# Designing a minibinder against bacterial dihydrofolate reductase

The target is a bacterial dihydrofolate reductase.

Target sequence: MSLVFHDESRSRPPGVEIEGHAIVSADGNISEADGTMPKALMNEADWALFQSALDRAAIVVLGRLGHQAHPNPGRRRLVLTGSVVGLVADPADPLAWCWNPATLAFEDVLERLEIAAGTVAVTGGTRVFDHFLGIGYDRFALSTATKVLIPDGRPCFTSDRPEPVLERHGLVSEGGRLIDAVNDVTAALWTRRHAAGTV

Starting binder: MTPEERYKLIQREYKREAKRLGLTLAEFVARLREYAEKHAEVVDGVQYYRFPDGRLLLQSKASMSLMKAVVSDLD

Computed backbone of the complex, before any changes:
Amino acid sequence: MSLVFHDESRSRPPGVEIEGHAIVSADGNISEADGTMPKALMNEADWALFQSALDRAAIVVLGRLGHQAHPNPGRRRLVLTGSVVGLVADPADPLAWCWNPATLAFEDVLERLEIAAGTVAVTGGTRVFDHFLGIGYDRFALSTATKVLIPDGRPCFTSDRPEPVLERHGLVSEGGRLIDAVNDVTAALWTRRHAAGTV
Amino acid sequence: MTPEERYKLIQREYKREAKRLGLTLAEFVARLREYAEKHAEVVDGVQYYRFPDGRLLLQSKASMSLMKAVVSDLD
């Protein structure tokens, strides 16, 4: 029995990877101050990449505003909110749960939902993106709308522009590509410097 | 059909079937959730649902099949 050691930190199942998804303005914002997304950030090429990724994810993690704006039909959703204790299933939606991260660790959520493998797609907003910095991203899909400014908007991460934050948290860009030449939107995949876990 | 229209359609069908079966929406939704939890499979990092007819469906395509499977068990 003594061969079982204490896990000093909770570890997620090795088959679970955390993948962030954001489109940001040139000044690093994901929305207006009130949480709404301006039409200038609503890019069709980025949206298509994003929707494909969400269709493949084991669960989509988002905040209340994102959940309200885009219902994600047919996808499992974990809605971060301080309004519940622990993890509460939505009585009207078999694929939706509300989670209070102050009261229940993410690893316990994965255990309760029986998610042992697959991608956790983190889609914002700011508080959700920040929370998962602490847990750790395995990759982050960052699109930038380089012609768009949102003065006083909500940032992708609270502490700094997205790129230095991702770098400080162990990710490197694999180079951006232009996904919409007319609107000057780029997409870049950020991955861990020591990429991919054990196969 | 937009994602909002799809969501409204799915919710309308859940309500209709729950009522037909003599269940509250919450009771019917709990059955759908139990089925989804028991029949989720991950293949090469992608999550699917397995159905009684043997099909393995991507989650975005599975909402009506999930409902049909649960209704079949209850009828």
């Amino acid at each position: 029995m003594s061969l079982v050691f204490h896990d000093e930190s909770r570890s997620r199942p090795p088959g679970v990877e955390i993948e962030g998804h954001a489109i940001v303005s040139a000044d690093g914002n994901i929305s207006e101050a009130d949480g709404t997304m301006p039409k200038a950030l609503m890019n069709e090429a980025d949206w298509a990449l994003f929707q494909s990724a969400l269709d493949r994810a084991a669960i989509v993690v988002l905040g209340r505003l994102g959940h309200q704006a885009h219902p994600n039909p047919g996808r499992r959703r974990l809605v971060l909110t301080g309004s519940v204790v622990g993890l509460v299933a939505d009585p009207a939606d078999p694929l939706a749960w509300c989670w209070n991260p102050a009261t229940l660790a993410f690893e316990d959520v994965l255990e309760r939902l029986e998610i042992a493998a697959g991608t956790v797609a983190v889609t914002g907003g700011t508080r959700v993106f920040d929370h998962f910095l602490g847990i750790g991203y395995d990759r982050f899909a960052l699109s930038t709308a380089t012609k768009v400014l949102i003065p006083d908007g909500r940032p992708c991460f609270t502490s700094d522009r997205p790129e230095p934050v991702l770098e400080r948290h162990g990710l490197v860009s694999e180079g951006g590509r232009l996904i919409d030449a007319v609107n000057d939107v780029t997409a870049a995949l950020w991955t861990r410097r020591h990429a991919a876990g054990t196969v | 059909m937009t994602p909002e229209e799809r969501y409204k359609l799915i919710q309308r069908e859940y309500k209709r079937e729950a009522k037909r079966l003599g269940l509250t929406l919450a009771e019917f939704v709990a059955r759908l959730r139990e089925y989804a939890e028991k029949h989720a499979e991950v293949v090469d990092g992608v999550q699917y649902y397995r159905f009684p007819d043997g099909r393995l469906l991507l989650q975005s395509k599975a909402s009506m099949s999930l409902m049909k499977a649960v209704v079949s068990d209850l009828d």

All structures and binding changes described here are computed predictions, not measurements.

## The binder's strands and flanking helices

Trial 1 combines E4R and Q47N. The binder's Glu4, on helix 1, grazes target Ala69, His70 and Pro71, while its Gln47, on strand 2, rests against target Ala58 and hydrogen-bonds to Arg76. Predicted affinity declines, so the starting design remains the parent. No reliable pose emerges, and the two mutations' effects cannot be separated.

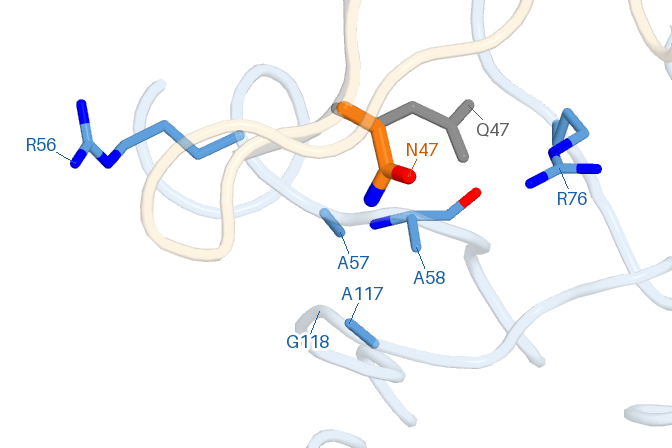
Q47N overlaid on the parent's pose near target Ala58 and Arg76, with the old side chain gray, the new one orange and target residues blue. Dashes in these pictures mark polar contacts in a single prediction; the description keeps to bonds found in a majority of the models.

Trial 2 makes Y49F on strand 2, where the tyrosine lightly brushes target Arg76 and Leu95. With this mutation, predicted binding goes up, and the variant becomes the parent. Phe49 keeps only the glancing contact with target Leu95, and binder Gln59 loses its contacts with target Arg75 and the Arg76 backbone. These changes do not explain the gain.

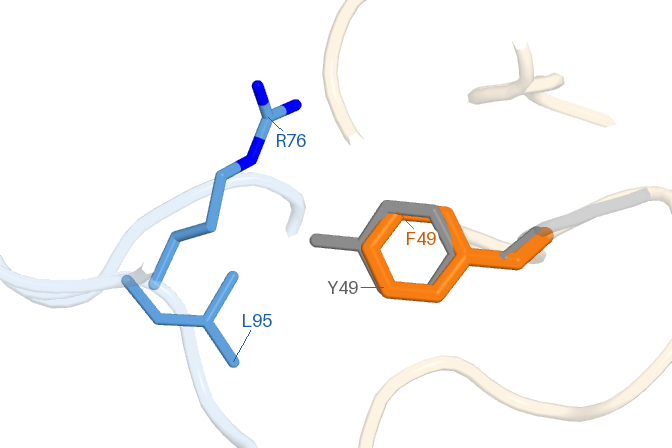
Y49F beside target Arg76 and Leu95.

Trial 3 introduces A40G on strand 1, at an alanine that just reaches target Arg76. The variant is modelled as a severely compromised binder, with no dependable placement. So little contact is at stake that a loosening of the strand by glycine seems the likelier cause.

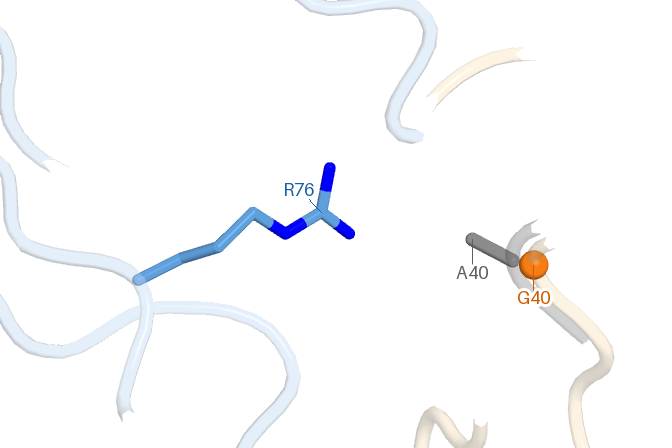
A40G overlaid on the parent's pose beside target Arg76.

Trial 4 pairs L25Q with R33F on helix 2. Binder Leu25 sits against target Ala92. Binder Arg33 lies across target Ala89, Pro94 and Trp97 and hydrogen-bonds to the backbone of Asp90 and Asp93. The takeaway is that predicted binding deteriorates sharply, leaving the pose uncertain. Phenylalanine cannot supply those hydrogen bonds and glutamine is more polar than leucine, so either mutation could be responsible.

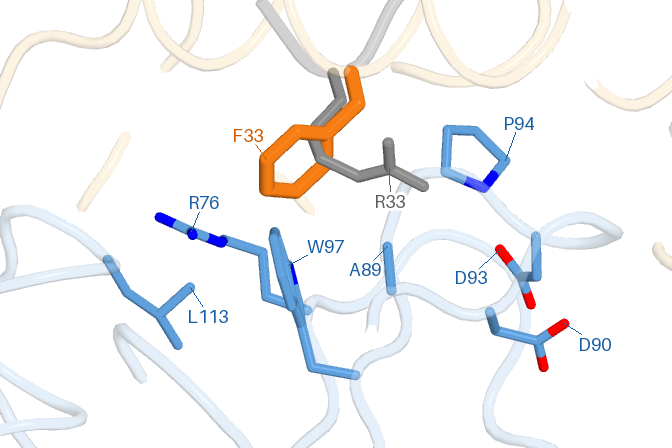
R33F among target Ala89, Asp90, Asp93, Pro94 and Trp97.

Trial 5 places L58R on strand 3, where the parent's leucine leans on target Asp55. Computed affinity falls far below the parent's, and no trustworthy complex results. An arginine near an aspartate might suggest a salt bridge, but the leucine's nonpolar packing probably matters more.

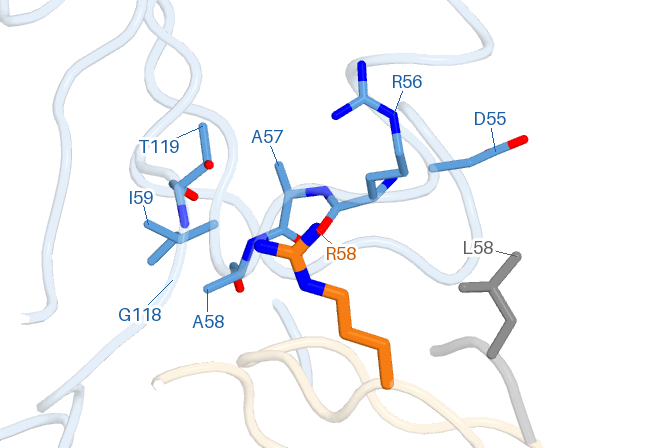
L58R overlaid on the parent's pose near target Asp55, Arg56 and Ala57.

## The binder's helices and the target's proline-bearing loops

Trial 6 makes E4V, at a helix 1 glutamate that now only skims target Pro71. Put valine here and predicted binding goes down. The valine does settle against that proline, but binder Gln47 loses a backbone-to-backbone hydrogen bond with target Arg56. The local contact may come at the cost of fit elsewhere.

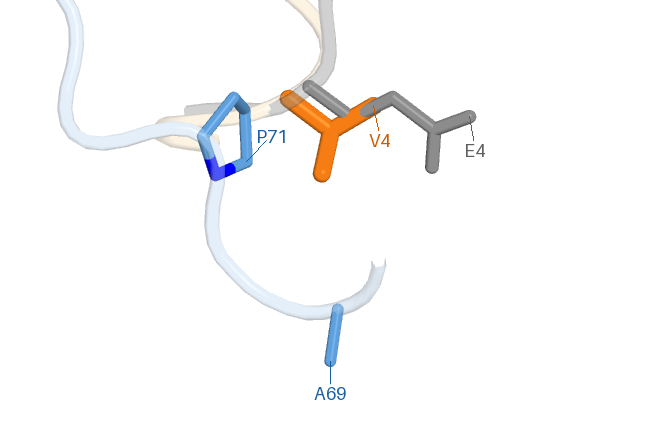
E4V beside target Ala69 and Pro71.

Trial 7 tests R33M alone, replacing the arginine that spans the target from Ala89 to Trp97. The variant is predicted to be a much poorer binder and has no well-defined pose. Methionine offers a long, flexible chain but no hydrogen-bond donor, which suggests that packing alone is insufficient here.

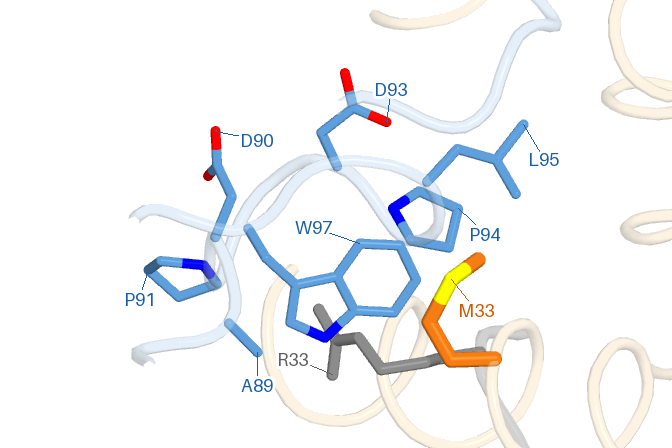
R33M overlaid on the parent's pose near target Asp90, Asp93, Pro94 and Trp97.

## The contact at target Asp55

Trial 8 makes L58K, again replacing the binder leucine that meets target Asp55. Here expected binding deteriorates badly, and the binder cannot be placed with confidence. With arginine and lysine faring alike, this position appears to resist positive charge, perhaps because the leucine also supports the binder's own fold.

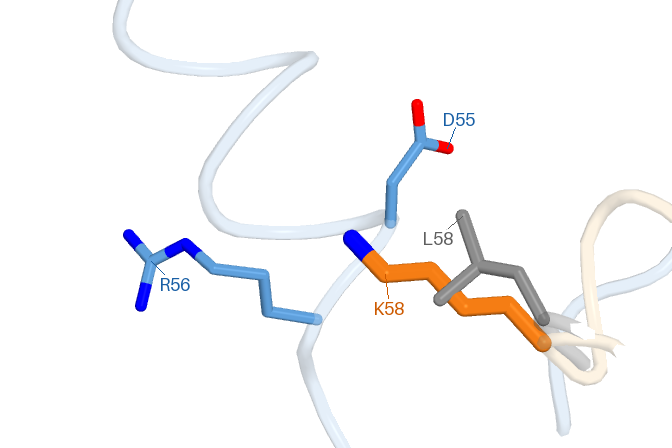
L58K overlaid on the parent's pose beside target Asp55 and Arg56.

## The target loop from Asp90 to Leu95

Trial 9 introduces Q11I on helix 1, where the glutamine hydrogen-bonds to the backbone of target Ala92. Predicted affinity declines from the parent's, without a reliable pose. Isoleucine's side chain cannot make that bond and may leave a polar backbone group without a partner.

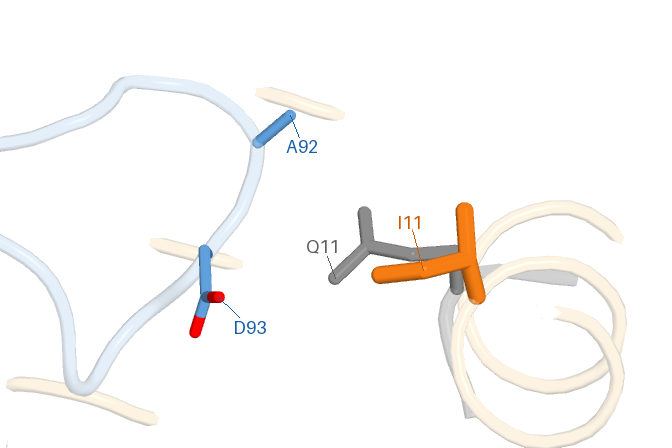
Q11I beside target Ala92 and Asp93.

Trial 10 makes R33K, changing the residue that bonds to the backbone of target Asp90 and Asp93. With lysine there, modelled binding drops steeply and the arrangement becomes uncertain. Positive charge alone is apparently not enough. Arginine's flat guanidinium group can donate hydrogen bonds across a wider span than lysine's single amino group.

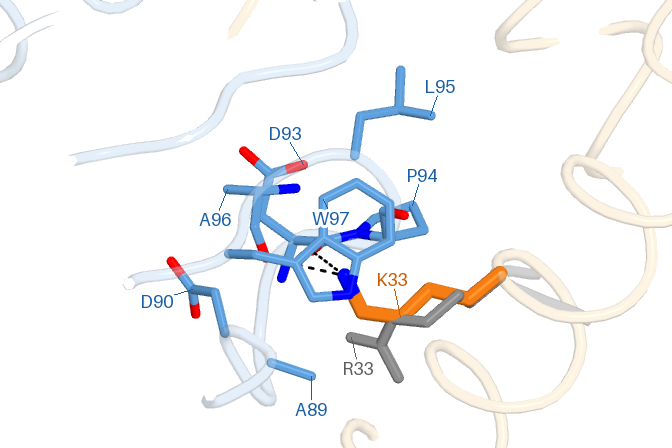
R33K near target Asp90, Asp93, Pro94 and Trp97.

Trial 11 combines Y7T on helix 1 with A26I on helix 2. The tyrosine lies against target Pro71 and Pro73 and hydrogen-bonds to Asp93, while the alanine hardly meets target Pro91. The variant is computed to be a far weaker binder, with no settled pose. Threonine is probably too short to bridge the two target loops, although crowding by isoleucine could also contribute.

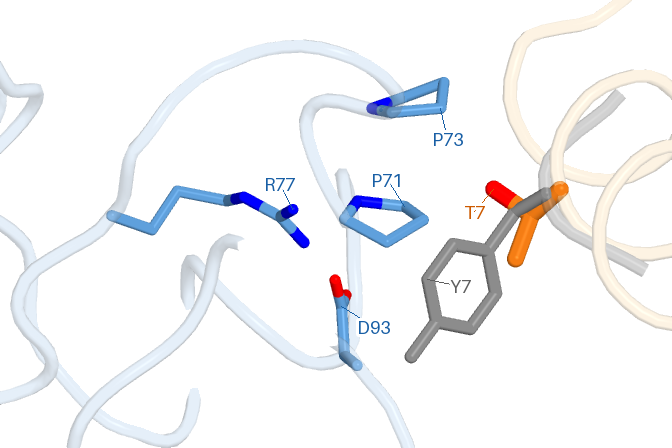
Y7T among target Pro71, Pro73, Arg77 and Asp93.

Trial 12 places L32K on helix 2, where the leucine presses against target Pro94. The upshot is a large loss of predicted binding and no credible pose. A proline ring is a nonpolar surface, and burying a charge against it is likely to be costly.

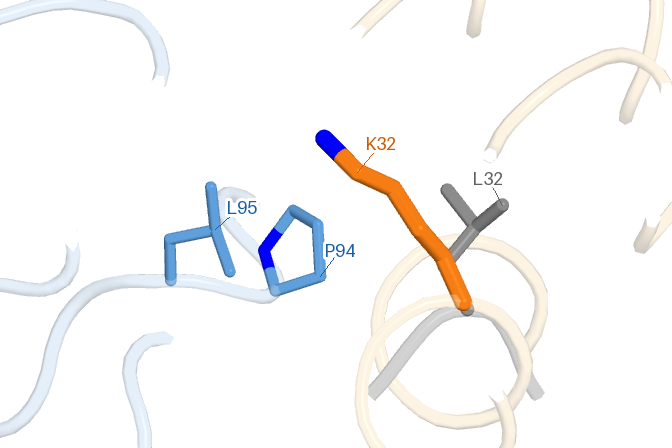
L32K overlaid on the parent's pose beside target Pro94 and Leu95.

Trial 13 makes R33W, at the arginine that contacts target Pro94, Trp97 and the neighbouring backbone. Expected affinity is far below the parent's, and the complex is unresolved. Tryptophan has a broad face and one donor, but probably cannot reproduce arginine's reach and pair of backbone bonds.

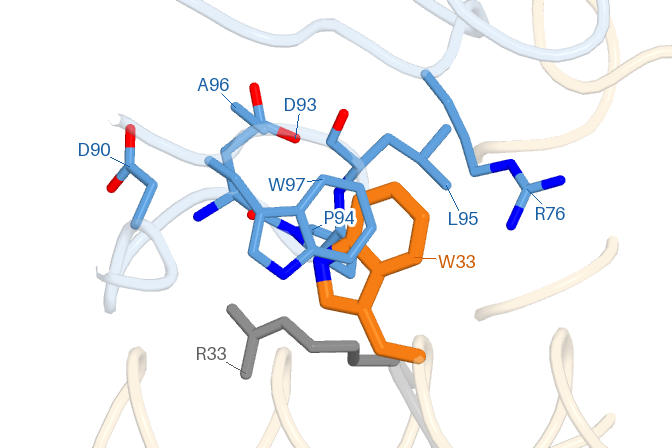
R33W overlaid on the parent's pose near target Asp90, Asp93, Pro94 and Trp97.

## Around target Arg76 and Ala58

Trial 14 introduces Q47D. The parent's glutamine touches target Ala58, hydrogen-bonds to Arg76 and pairs its backbone with that of Arg56. Make this mutation and predicted binding goes down sharply, with no secure pose. Despite the target's nearby arginines, a short, charged side chain may sit poorly against the backbone here.

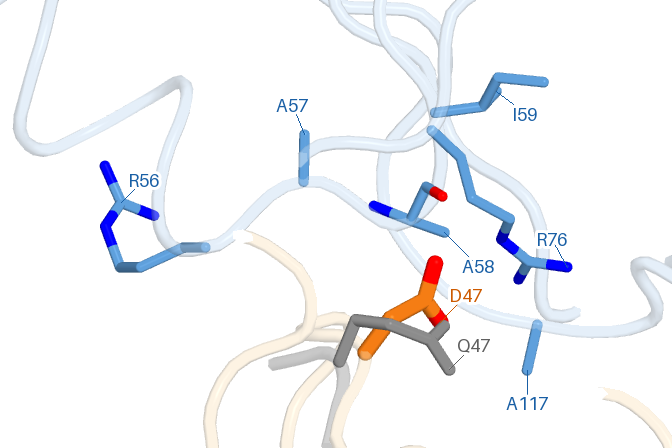
Q47D overlaid on the parent's pose near target Arg56, Ala58 and Arg76.

Trial 15 makes A40R, at the strand 1 alanine that grazes target Arg76. The variant is modelled as a greatly improved binder and becomes the parent. The new arginine packs against target Arg76 despite their like charges. Meanwhile binder Val42 leaves target Ala117, and binder Gln47 and Gln59 lose hydrogen bonds to the target backbone at Arg56 and Ala57, respectively. Arginines can stack, so added packing may outweigh the repulsion, which would also fit glycine's poor showing here.

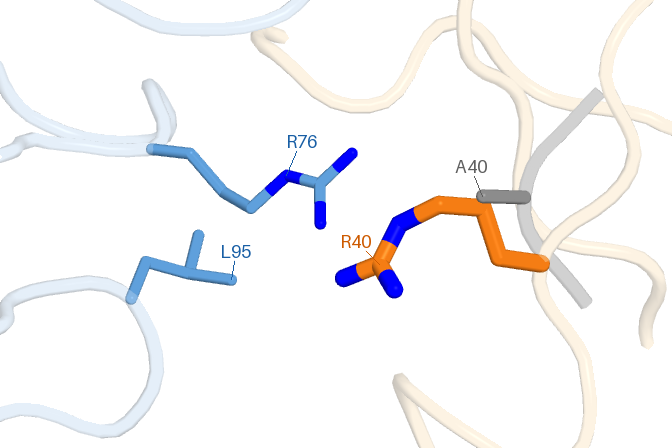
A40R beside target Arg76 and Leu95.

Trial 16 combines L25F and Q47N. The leucine rests on target Ala92, and the glutamine contacts target Ala58 and hydrogen-bonds to Arg76. The takeaway is that predicted binding improves, and both mutations are kept. Binder Phe25 still covers target Ala92, while binder Asn47 now bonds to the backbone of target Ala58. Binder Glu37 gains contact with target Trp97, and binder Arg40 gains hydrogen bonds to the backbone of target Leu113 and Glu114. The interface may have settled differently, but neither mutation can be credited alone. Q47N also appears in the unfavorable first trial, with a different partner and parent.

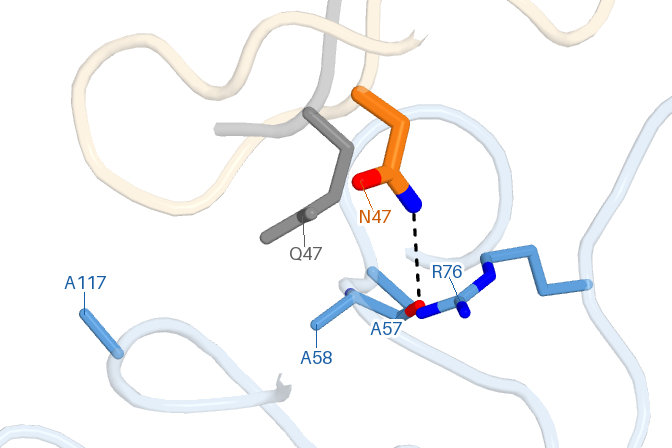
Q47N near target Ala57, Ala58, Arg76 and Ala117.

## The whole interface

The best design carries L25F, A40R, Q47N and Y49F. It has a confidently modelled interface and is predicted to bind far better than the starting binder.

Final binder: MTPEERYKLIQREYKREAKRLGLTFAEFVARLREYAEKHREVVDGVNYFRFPDGRLLLQSKASMSLMKAVVSDLD

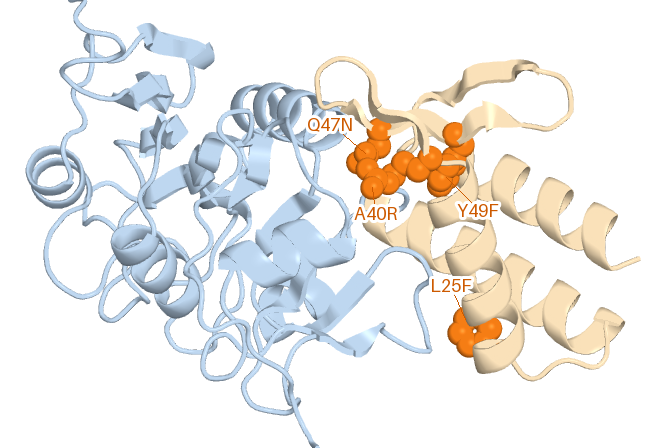
The final complex, with the target pale blue, the binder pale orange and side chains that differ from the start as orange spheres.

The predictions favor a binder that covers the target loop around Pro94 with nonpolar side chains while hydrogen-bonding to its backbone. Binder Arg33 is the clearest requirement, since methionine, lysine and tryptophan each cost heavily. Around it, the binder's Tyr14, Phe25, Val29 and Leu32 supply packing and Gln11 supplies a polar contact. Binder Tyr7 links this loop to target Pro71 and Pro73, though it is never changed alone.

On the binder's strands, the predictions favor arginine at 40, phenylalanine at 49, leucine at 58 and a neutral amide at 47. They disfavor lysine at 32, positive charge at 58, aspartate at 47, glycine at 40, isoleucine at 11 and valine at 4. Choosing a side chain simply to oppose the nearest target charge is a poor guide here, where packing and backbone hydrogen bonds appear to count for more.